Antibody substitutions against a P27 family phage terminase small subunit

The target is a P27 family phage terminase small subunit from a Pirellulaceae bacterium, possibly a single domain of it. The starting antibody Fv meets it at a mostly helical site with an adjoining stretch of strand and loop.

Target sequence: MKHPPPQHLDEQSRAKWSELLPILERRGDVDGGTMDALSCYCSAWSRWTAAEAKVSELGTVVKSPAGFPVANPYVSIAAAAQRQMRQWALELRLTPKSRGRKAESGEESAVSRILRVMDQQEATA

Starting antibody: VH: QVQLVQSGAEVKKPGASVKVSCKASGYDFSSSNINWVRQAPGQGLEWMGWILVRLGSTNYAQKVQGRVTMTADTSTSTAYMDLRSLRSDDTAVYYCARLHPERRDGEVKPSAVWGQGTTVTVSS VL: DIVMTQTPLSLSVTPGQPASISCKSSQSVLFGEYMNFLYWYLQKPGQPPQLLIYEASNRASGVPDRFSGSGSGTDFTLKISRVEAEDVGIYYCMQSLRTPKTFGQGTKVEIK

All structures and binding outcomes here come from computation, and none is an experimental measurement. Numbering runs sequentially along each chain and follows no antibody scheme. Each candidate is built on and compared with the template, the best design up to that point.

Heavy-chain W50 rests on target A53, and light-chain F31 on target P73 and Y74. What happens with heavy-chain W50->A plus light-chain F31->L?

Result: The pair is computed to be unfavorable, and the starting design remains the template. The candidate cannot be placed reliably on the target. Losing aromatic surface probably costs packing, though the two effects cannot be separated.

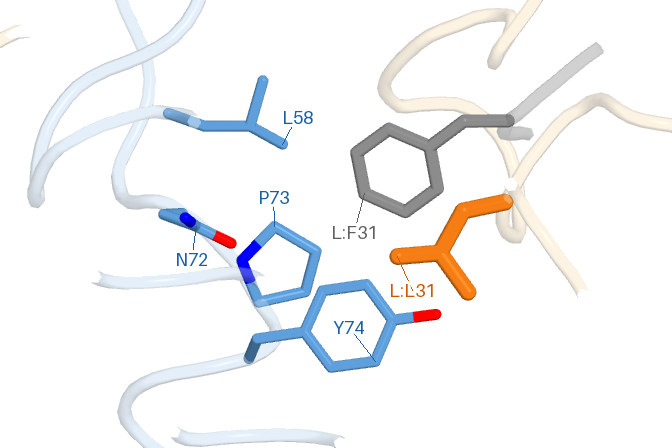
Light-chain F31->L is shown near target P73 and Y74, with the old side chain gray, the new one orange and target residues blue. The close-ups each come from a single predicted structure, whose polar contacts are dashed; the text counts only contacts that most of the models share.

Light-chain Y34 lies against target P65 and P73. How does light-chain Y34->D fare?

Result: It is computed to be strongly unfavorable and is dropped. No dependable bound structure emerges. Proline rings offer a nonpolar surface that suits an aromatic partner, and a short, charged aspartate probably covers it poorly.

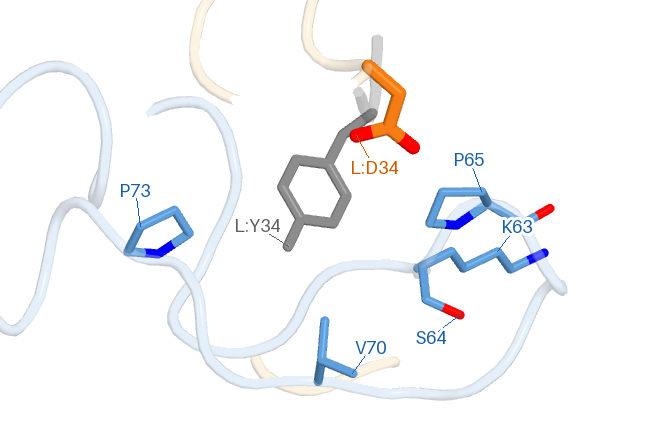
Light-chain Y34->D is shown beside target S64, P65 and P73.

Heavy-chain R54 forms a salt bridge with target E52, heavy-chain L55 touches target W48 and E52, and heavy-chain H100 meets target E57. The backbone of light-chain S96 hydrogen-bonds to target K54. What follows from heavy-chain R54->N, L55->A and H100->A with light-chain S96->Y?

Result: The template stays, as this set is computed to be very unfavorable. Its binding geometry is uncertain. Lost charge pairing, reduced packing or crowding by the tyrosine could each contribute.

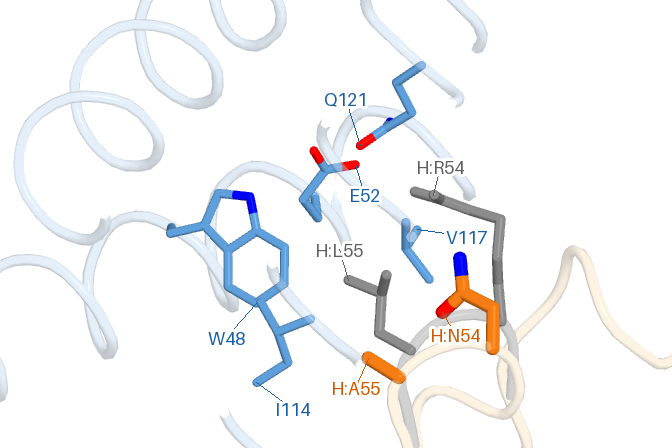
Heavy-chain L55->A and R54->N are overlaid on the template's pose near target W48 and E52.

Heavy-chain N33 hydrogen-bonds to target E57. What is the effect of heavy-chain N33->L?

Result: The substitution is computed to be favorable and becomes part of the template. Leucine sits against target A53 and E57. Covering the alanine methyl group and the glutamate's carbon stem seems worth more than a hydrogen bond that water could also supply.

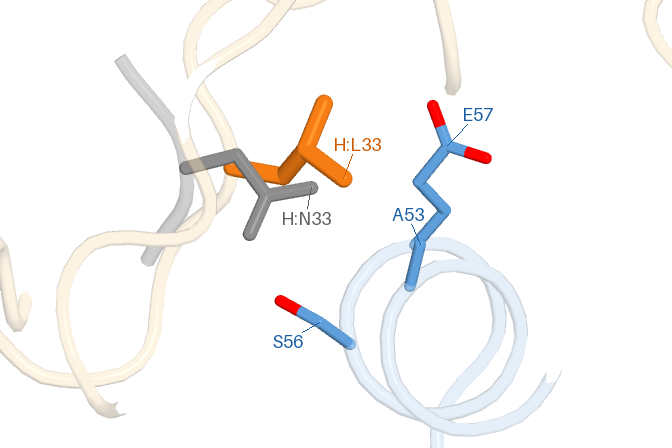
Heavy-chain N33->L is shown with target A53, S56 and E57.

In this template, heavy-chain L55 touches target W48 and E52, heavy-chain R103 leans on target L58, and heavy-chain G106 grazes target V61. Light-chain Y34 covers target S64 and P65. How do heavy-chain L55->D, R103->K and G106->V perform with light-chain Y34->V?

Result: Together they are computed to be strongly unfavorable, and none is kept. The new contacts cannot be assigned. Aspartate near the acidic target E52 is one plausible cause, and loss of the tyrosine ring is another.

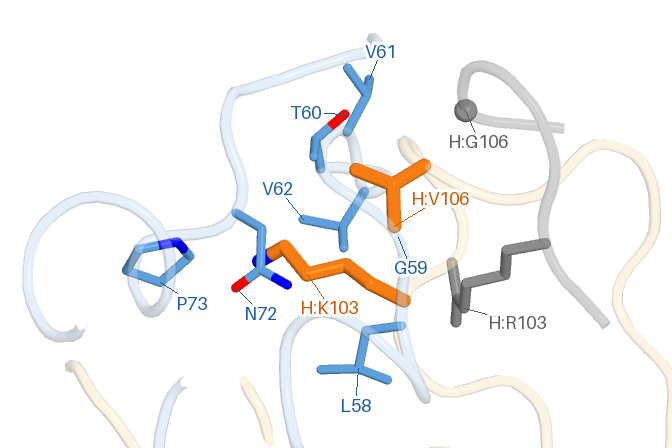
Heavy-chain R103->K and G106->V are overlaid on the template's pose near target L58 and V61.

The backbone of heavy-chain S31 hydrogen-bonds to target S56, and light-chain M35 touches target P73. Heavy-chain L55 still meets target W48 and E52, and heavy-chain R103 meets target L58. What comes of heavy-chain S31->T, L55->V and R103->W with light-chain M35->D?

Result: This candidate is computed to be highly unfavorable and is set aside. Its placement is unresolved. Valine may reach less far than leucine, tryptophan may crowd its neighbors, or aspartate may be ill suited to a nonpolar contact.

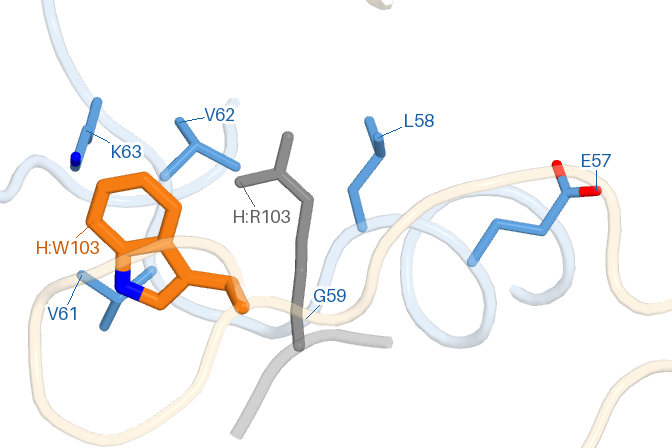
Heavy-chain R103->W is overlaid on the template's pose beside target L58, V61 and V62.

Heavy-chain L33 contacts target A53 and E57, heavy-chain R54 pairs with target E52, and heavy-chain G106 skims target V61. The backbone of light-chain L97 hydrogen-bonds to target K54. What about heavy-chain L33->I, R54->K and G106->N with light-chain L97->Q?

Result: The combination is computed to be unfavorable by a wide margin, leaving the template unchanged. There is no trustworthy complex to show why. Even conservative substitutions alter branching and reach, which may matter here, but no single one can be blamed.

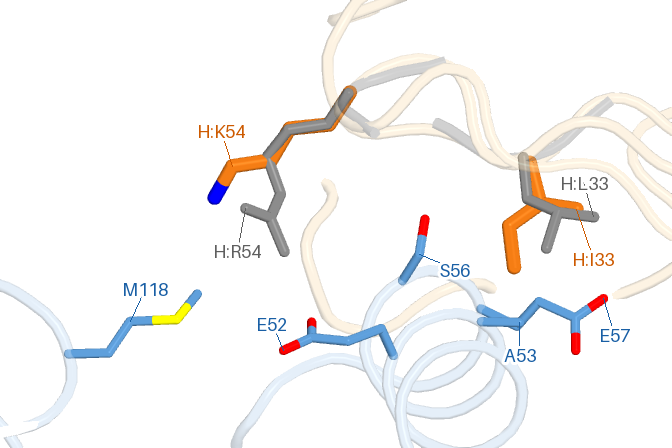
Heavy-chain R54->K and L33->I are overlaid on the template's pose near target E52, A53 and E57.

Heavy-chain T58 makes a backbone hydrogen bond to target Q12, while light-chain Y34 covers target S64 and P65. Where do heavy-chain T58->S and light-chain Y34->H lead?

Result: The pair is computed to be roughly neutral and is not adopted. Serine only brushes target Q12, histidine retains target P65, and heavy-chain R103 leaves target L58. Histidine's flat ring may stand in for tyrosine in a way that aspartate cannot.

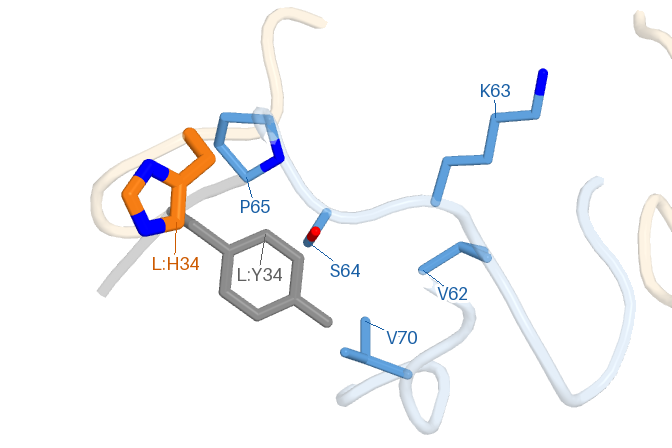
Light-chain Y34->H is shown near target S64 and P65.

Heavy-chain N59 hydrogen-bonds to target Q12. What does heavy-chain N59->A do?

Result: Little change is computed, so the template keeps asparagine. Alanine makes only faint contact with target Q12, while heavy-chain W50 gains packing against target T49. Either the hydrogen bond contributes little or the new packing offsets its loss.

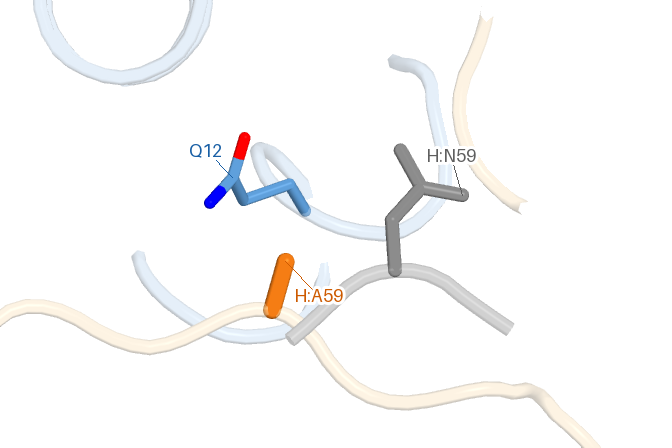
Heavy-chain N59->A is shown with target Q12.

Heavy-chain L55 lies against target W48 and E52. How does heavy-chain L55->R compare?

Result: Arginine is computed to be strongly unfavorable, and leucine stays. The arginine still touches target W48 and forms a salt bridge with target E52. Elsewhere, heavy-chain W50 gains target T49 and light-chain Y34 gains target P73, while heavy-chain R103 loses target L58 and light-chain M35 loses target P73. The salt bridge may fail to repay this rearrangement and the cost of drawing a charge out of water.

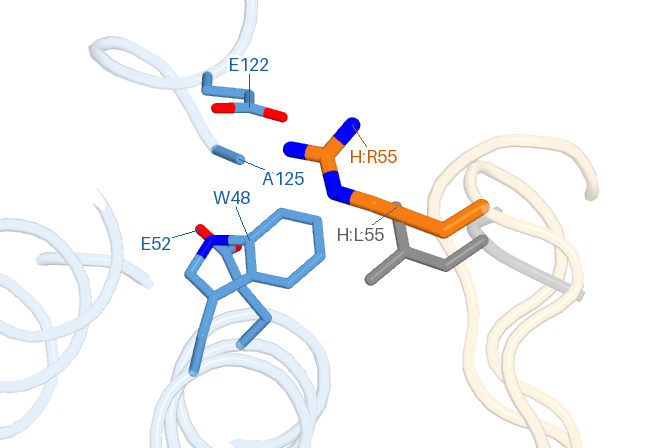
Heavy-chain L55->R is shown beside target W48 and E52.

Heavy-chain H100 rests against target E57. What is the outcome of heavy-chain H100->R?

Result: It is computed to be unfavorable and is not carried forward. Arginine touches target E57 and L58 without forming a salt bridge, and light-chain M35 reaches target V62. These contacts do not explain the decline.

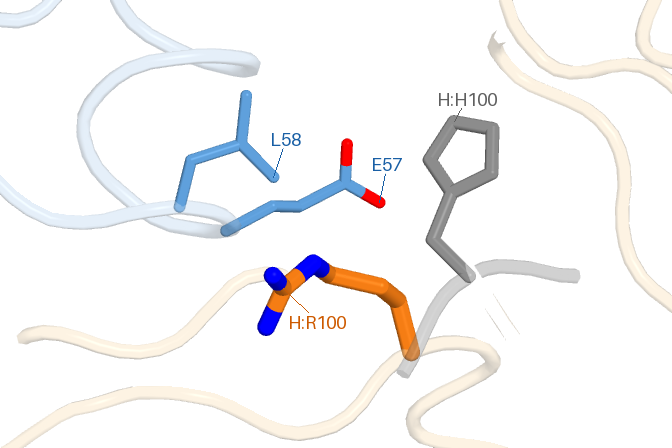
Heavy-chain H100->R is shown with target E57 and L58.

Light-chain F37 sits among target K54, L58 and Y74, and light-chain E55 just reaches target L58. How do light-chain F37->Y and E55->Y fare together?

Result: The two are computed to be very unfavorable, and both are discarded. The model settles on no clear binding arrangement. Each adds bulk near target L58, so crowding is a possible reason.

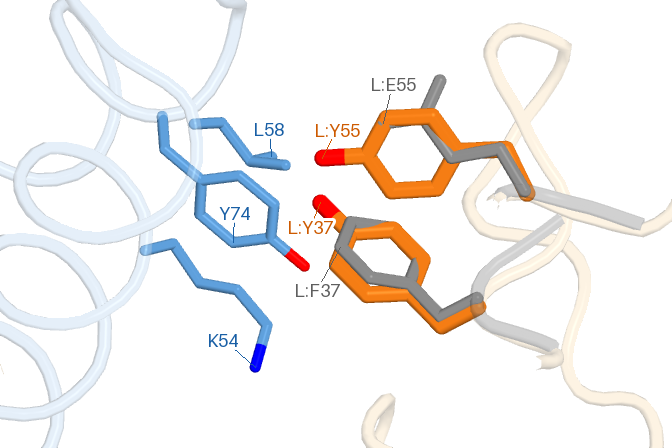
Light-chain F37->Y and E55->Y are overlaid on the template's pose near target K54, L58 and Y74.

Heavy-chain R103 leans on target L58. What happens with heavy-chain R103->M?

Result: The substitution is computed to be about neutral, and arginine remains. Methionine lies along target V61, V62 and K63, and its backbone hydrogen-bonds to that of target L58. Heavy-chain N59 loses its bond to target Q12. Gains and losses may cancel, and the positive charge appears dispensable.

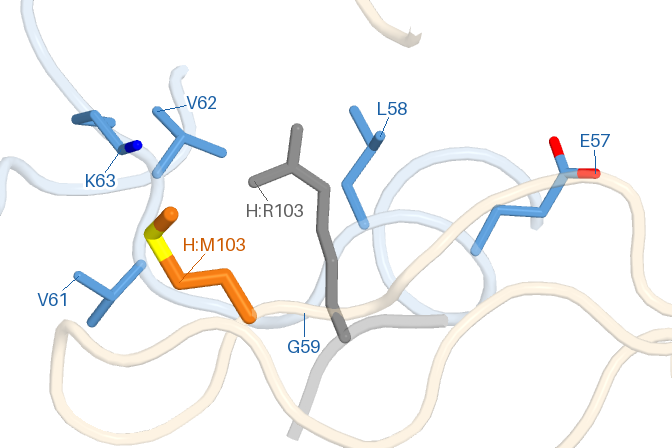
Heavy-chain R103->M is shown near target L58, V61, V62 and K63.

Heavy-chain G56 and light-chain T99 have no persistent target contact, heavy-chain S57 grazes target T49, and light-chain F37 meets target K54, L58 and Y74. What follows from heavy-chain G56->R and S57->A with light-chain F37->H and T99->Y?

Result: The set is computed to be favorable, and all four enter the template. Heavy-chain A57 settles on target T49, and heavy-chain R56 lies against target R113 despite their like charges. Light-chain H37 retains target K54 and Y74, and light-chain Y99 hydrogen-bonds to target K54.

Elsewhere, heavy-chain R103 gains target G59, light-chain M35 gains target Y74, and light-chain E55 closes on target L58. The hydrogen bonds from heavy-chain S31 and N59 to target S56 and Q12 disappear. Broader packing may outweigh these losses, but the credit cannot be divided among the substitutions.

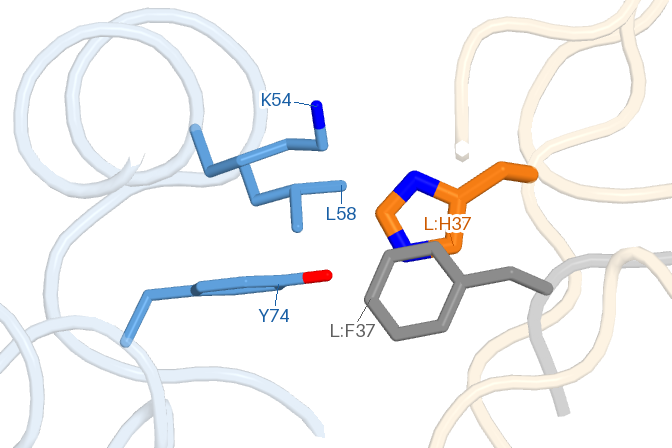
Light-chain F37->H is shown with target K54, L58 and Y74.

Neither heavy-chain L99 nor heavy-chain P110 touches the target consistently. What is the effect of heavy-chain L99->P and P110->V?

Result: Both join the template, since the pair is computed to be favorable. The new proline meets target E57, and the valine lightly brushes target E57 and L58. Heavy-chain P101 takes over from heavy-chain H100 against target E57, and heavy-chain R103 leaves target L58 and G59. Heavy-chain W50 and L52 gain contact with target T49 and A53, respectively. Proline restricts the backbone, so adding one and removing another probably reshapes the third heavy-chain binding loop.

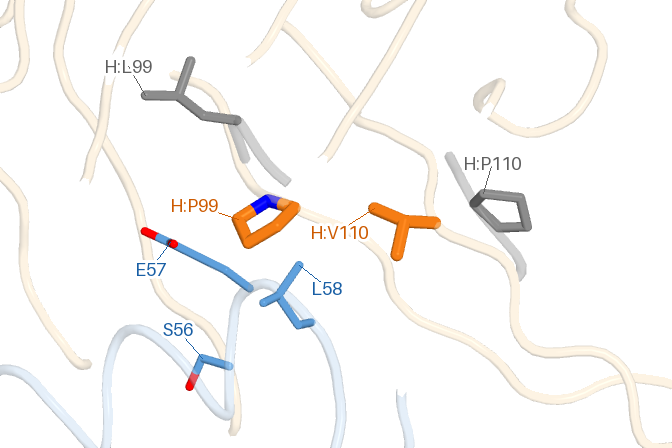
Heavy-chain L99->P and P110->V are shown near target S56, E57 and L58, with the previous antibody overlaid on the new pose.

This candidate is the best overall, and its binding is computed to be far more favorable than the starting antibody's. It carries heavy-chain N33->L, G56->R, S57->A, L99->P and P110->V, with light-chain F37->H and T99->Y.

Final antibody: VH: QVQLVQSGAEVKKPGASVKVSCKASGYDFSSSLINWVRQAPGQGLEWMGWILVRLRATNYAQKVQGRVTMTADTSTSTAYMDLRSLRSDDTAVYYCARPHPERRDGEVKVSAVWGQGTTVTVSS VL: DIVMTQTPLSLSVTPGQPASISCKSSQSVLFGEYMNHLYWYLQKPGQPPQLLIYEASNRASGVPDRFSGSGSGTDFTLKISRVEAEDVGIYYCMQSLRYPKTFGQGTKVEIK

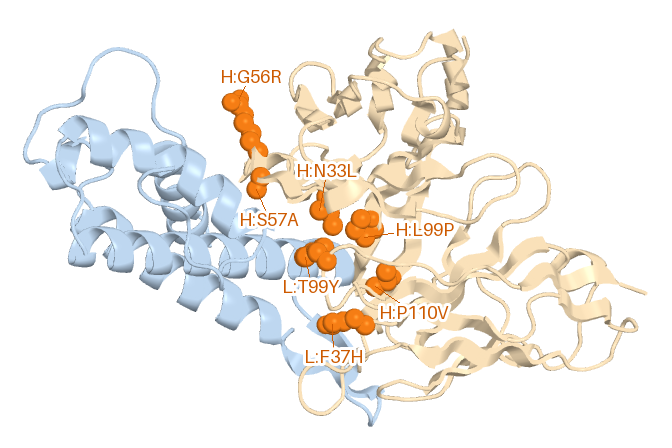
The whole final complex is shown with the target pale blue, the antibody pale orange and the side chains that differ from the start as orange spheres.

Against this target, the predictions favor nonpolar cover along the helix bearing W48, T49, E52, A53 and E57. Heavy-chain L33, W50, L52, L55 and A57 supply it, with the clearest evidence for the leucines at 33 and 55. They also favor a loop that sets heavy-chain P99 and P101 against target E57 and heavy-chain V108 along target V61 to K63.

On the light chain, the favored design uses rings and nonpolar side chains: F31 against target Y74 and I77, Y34 over target P65, M35 against target P73 and Y74, and a compact H37 beside target K54 and Y74. Light-chain S96 hydrogen-bonds to target K54, and light-chain K101 forms a salt bridge with target E57. Heavy-chain R54 ends up against target V117 and Q121, so its earlier salt bridge appears optional.

Heavy-chain positions 59 and 103 tolerate alanine and methionine, respectively. The predictions disfavor aspartate at light-chain 34, arginine at heavy-chain 55 or 100, and paired tyrosines at light-chain 37 and 55. Even beside the target's acidic residues, they tend to prefer a well-fitted nonpolar side chain to an added positive charge.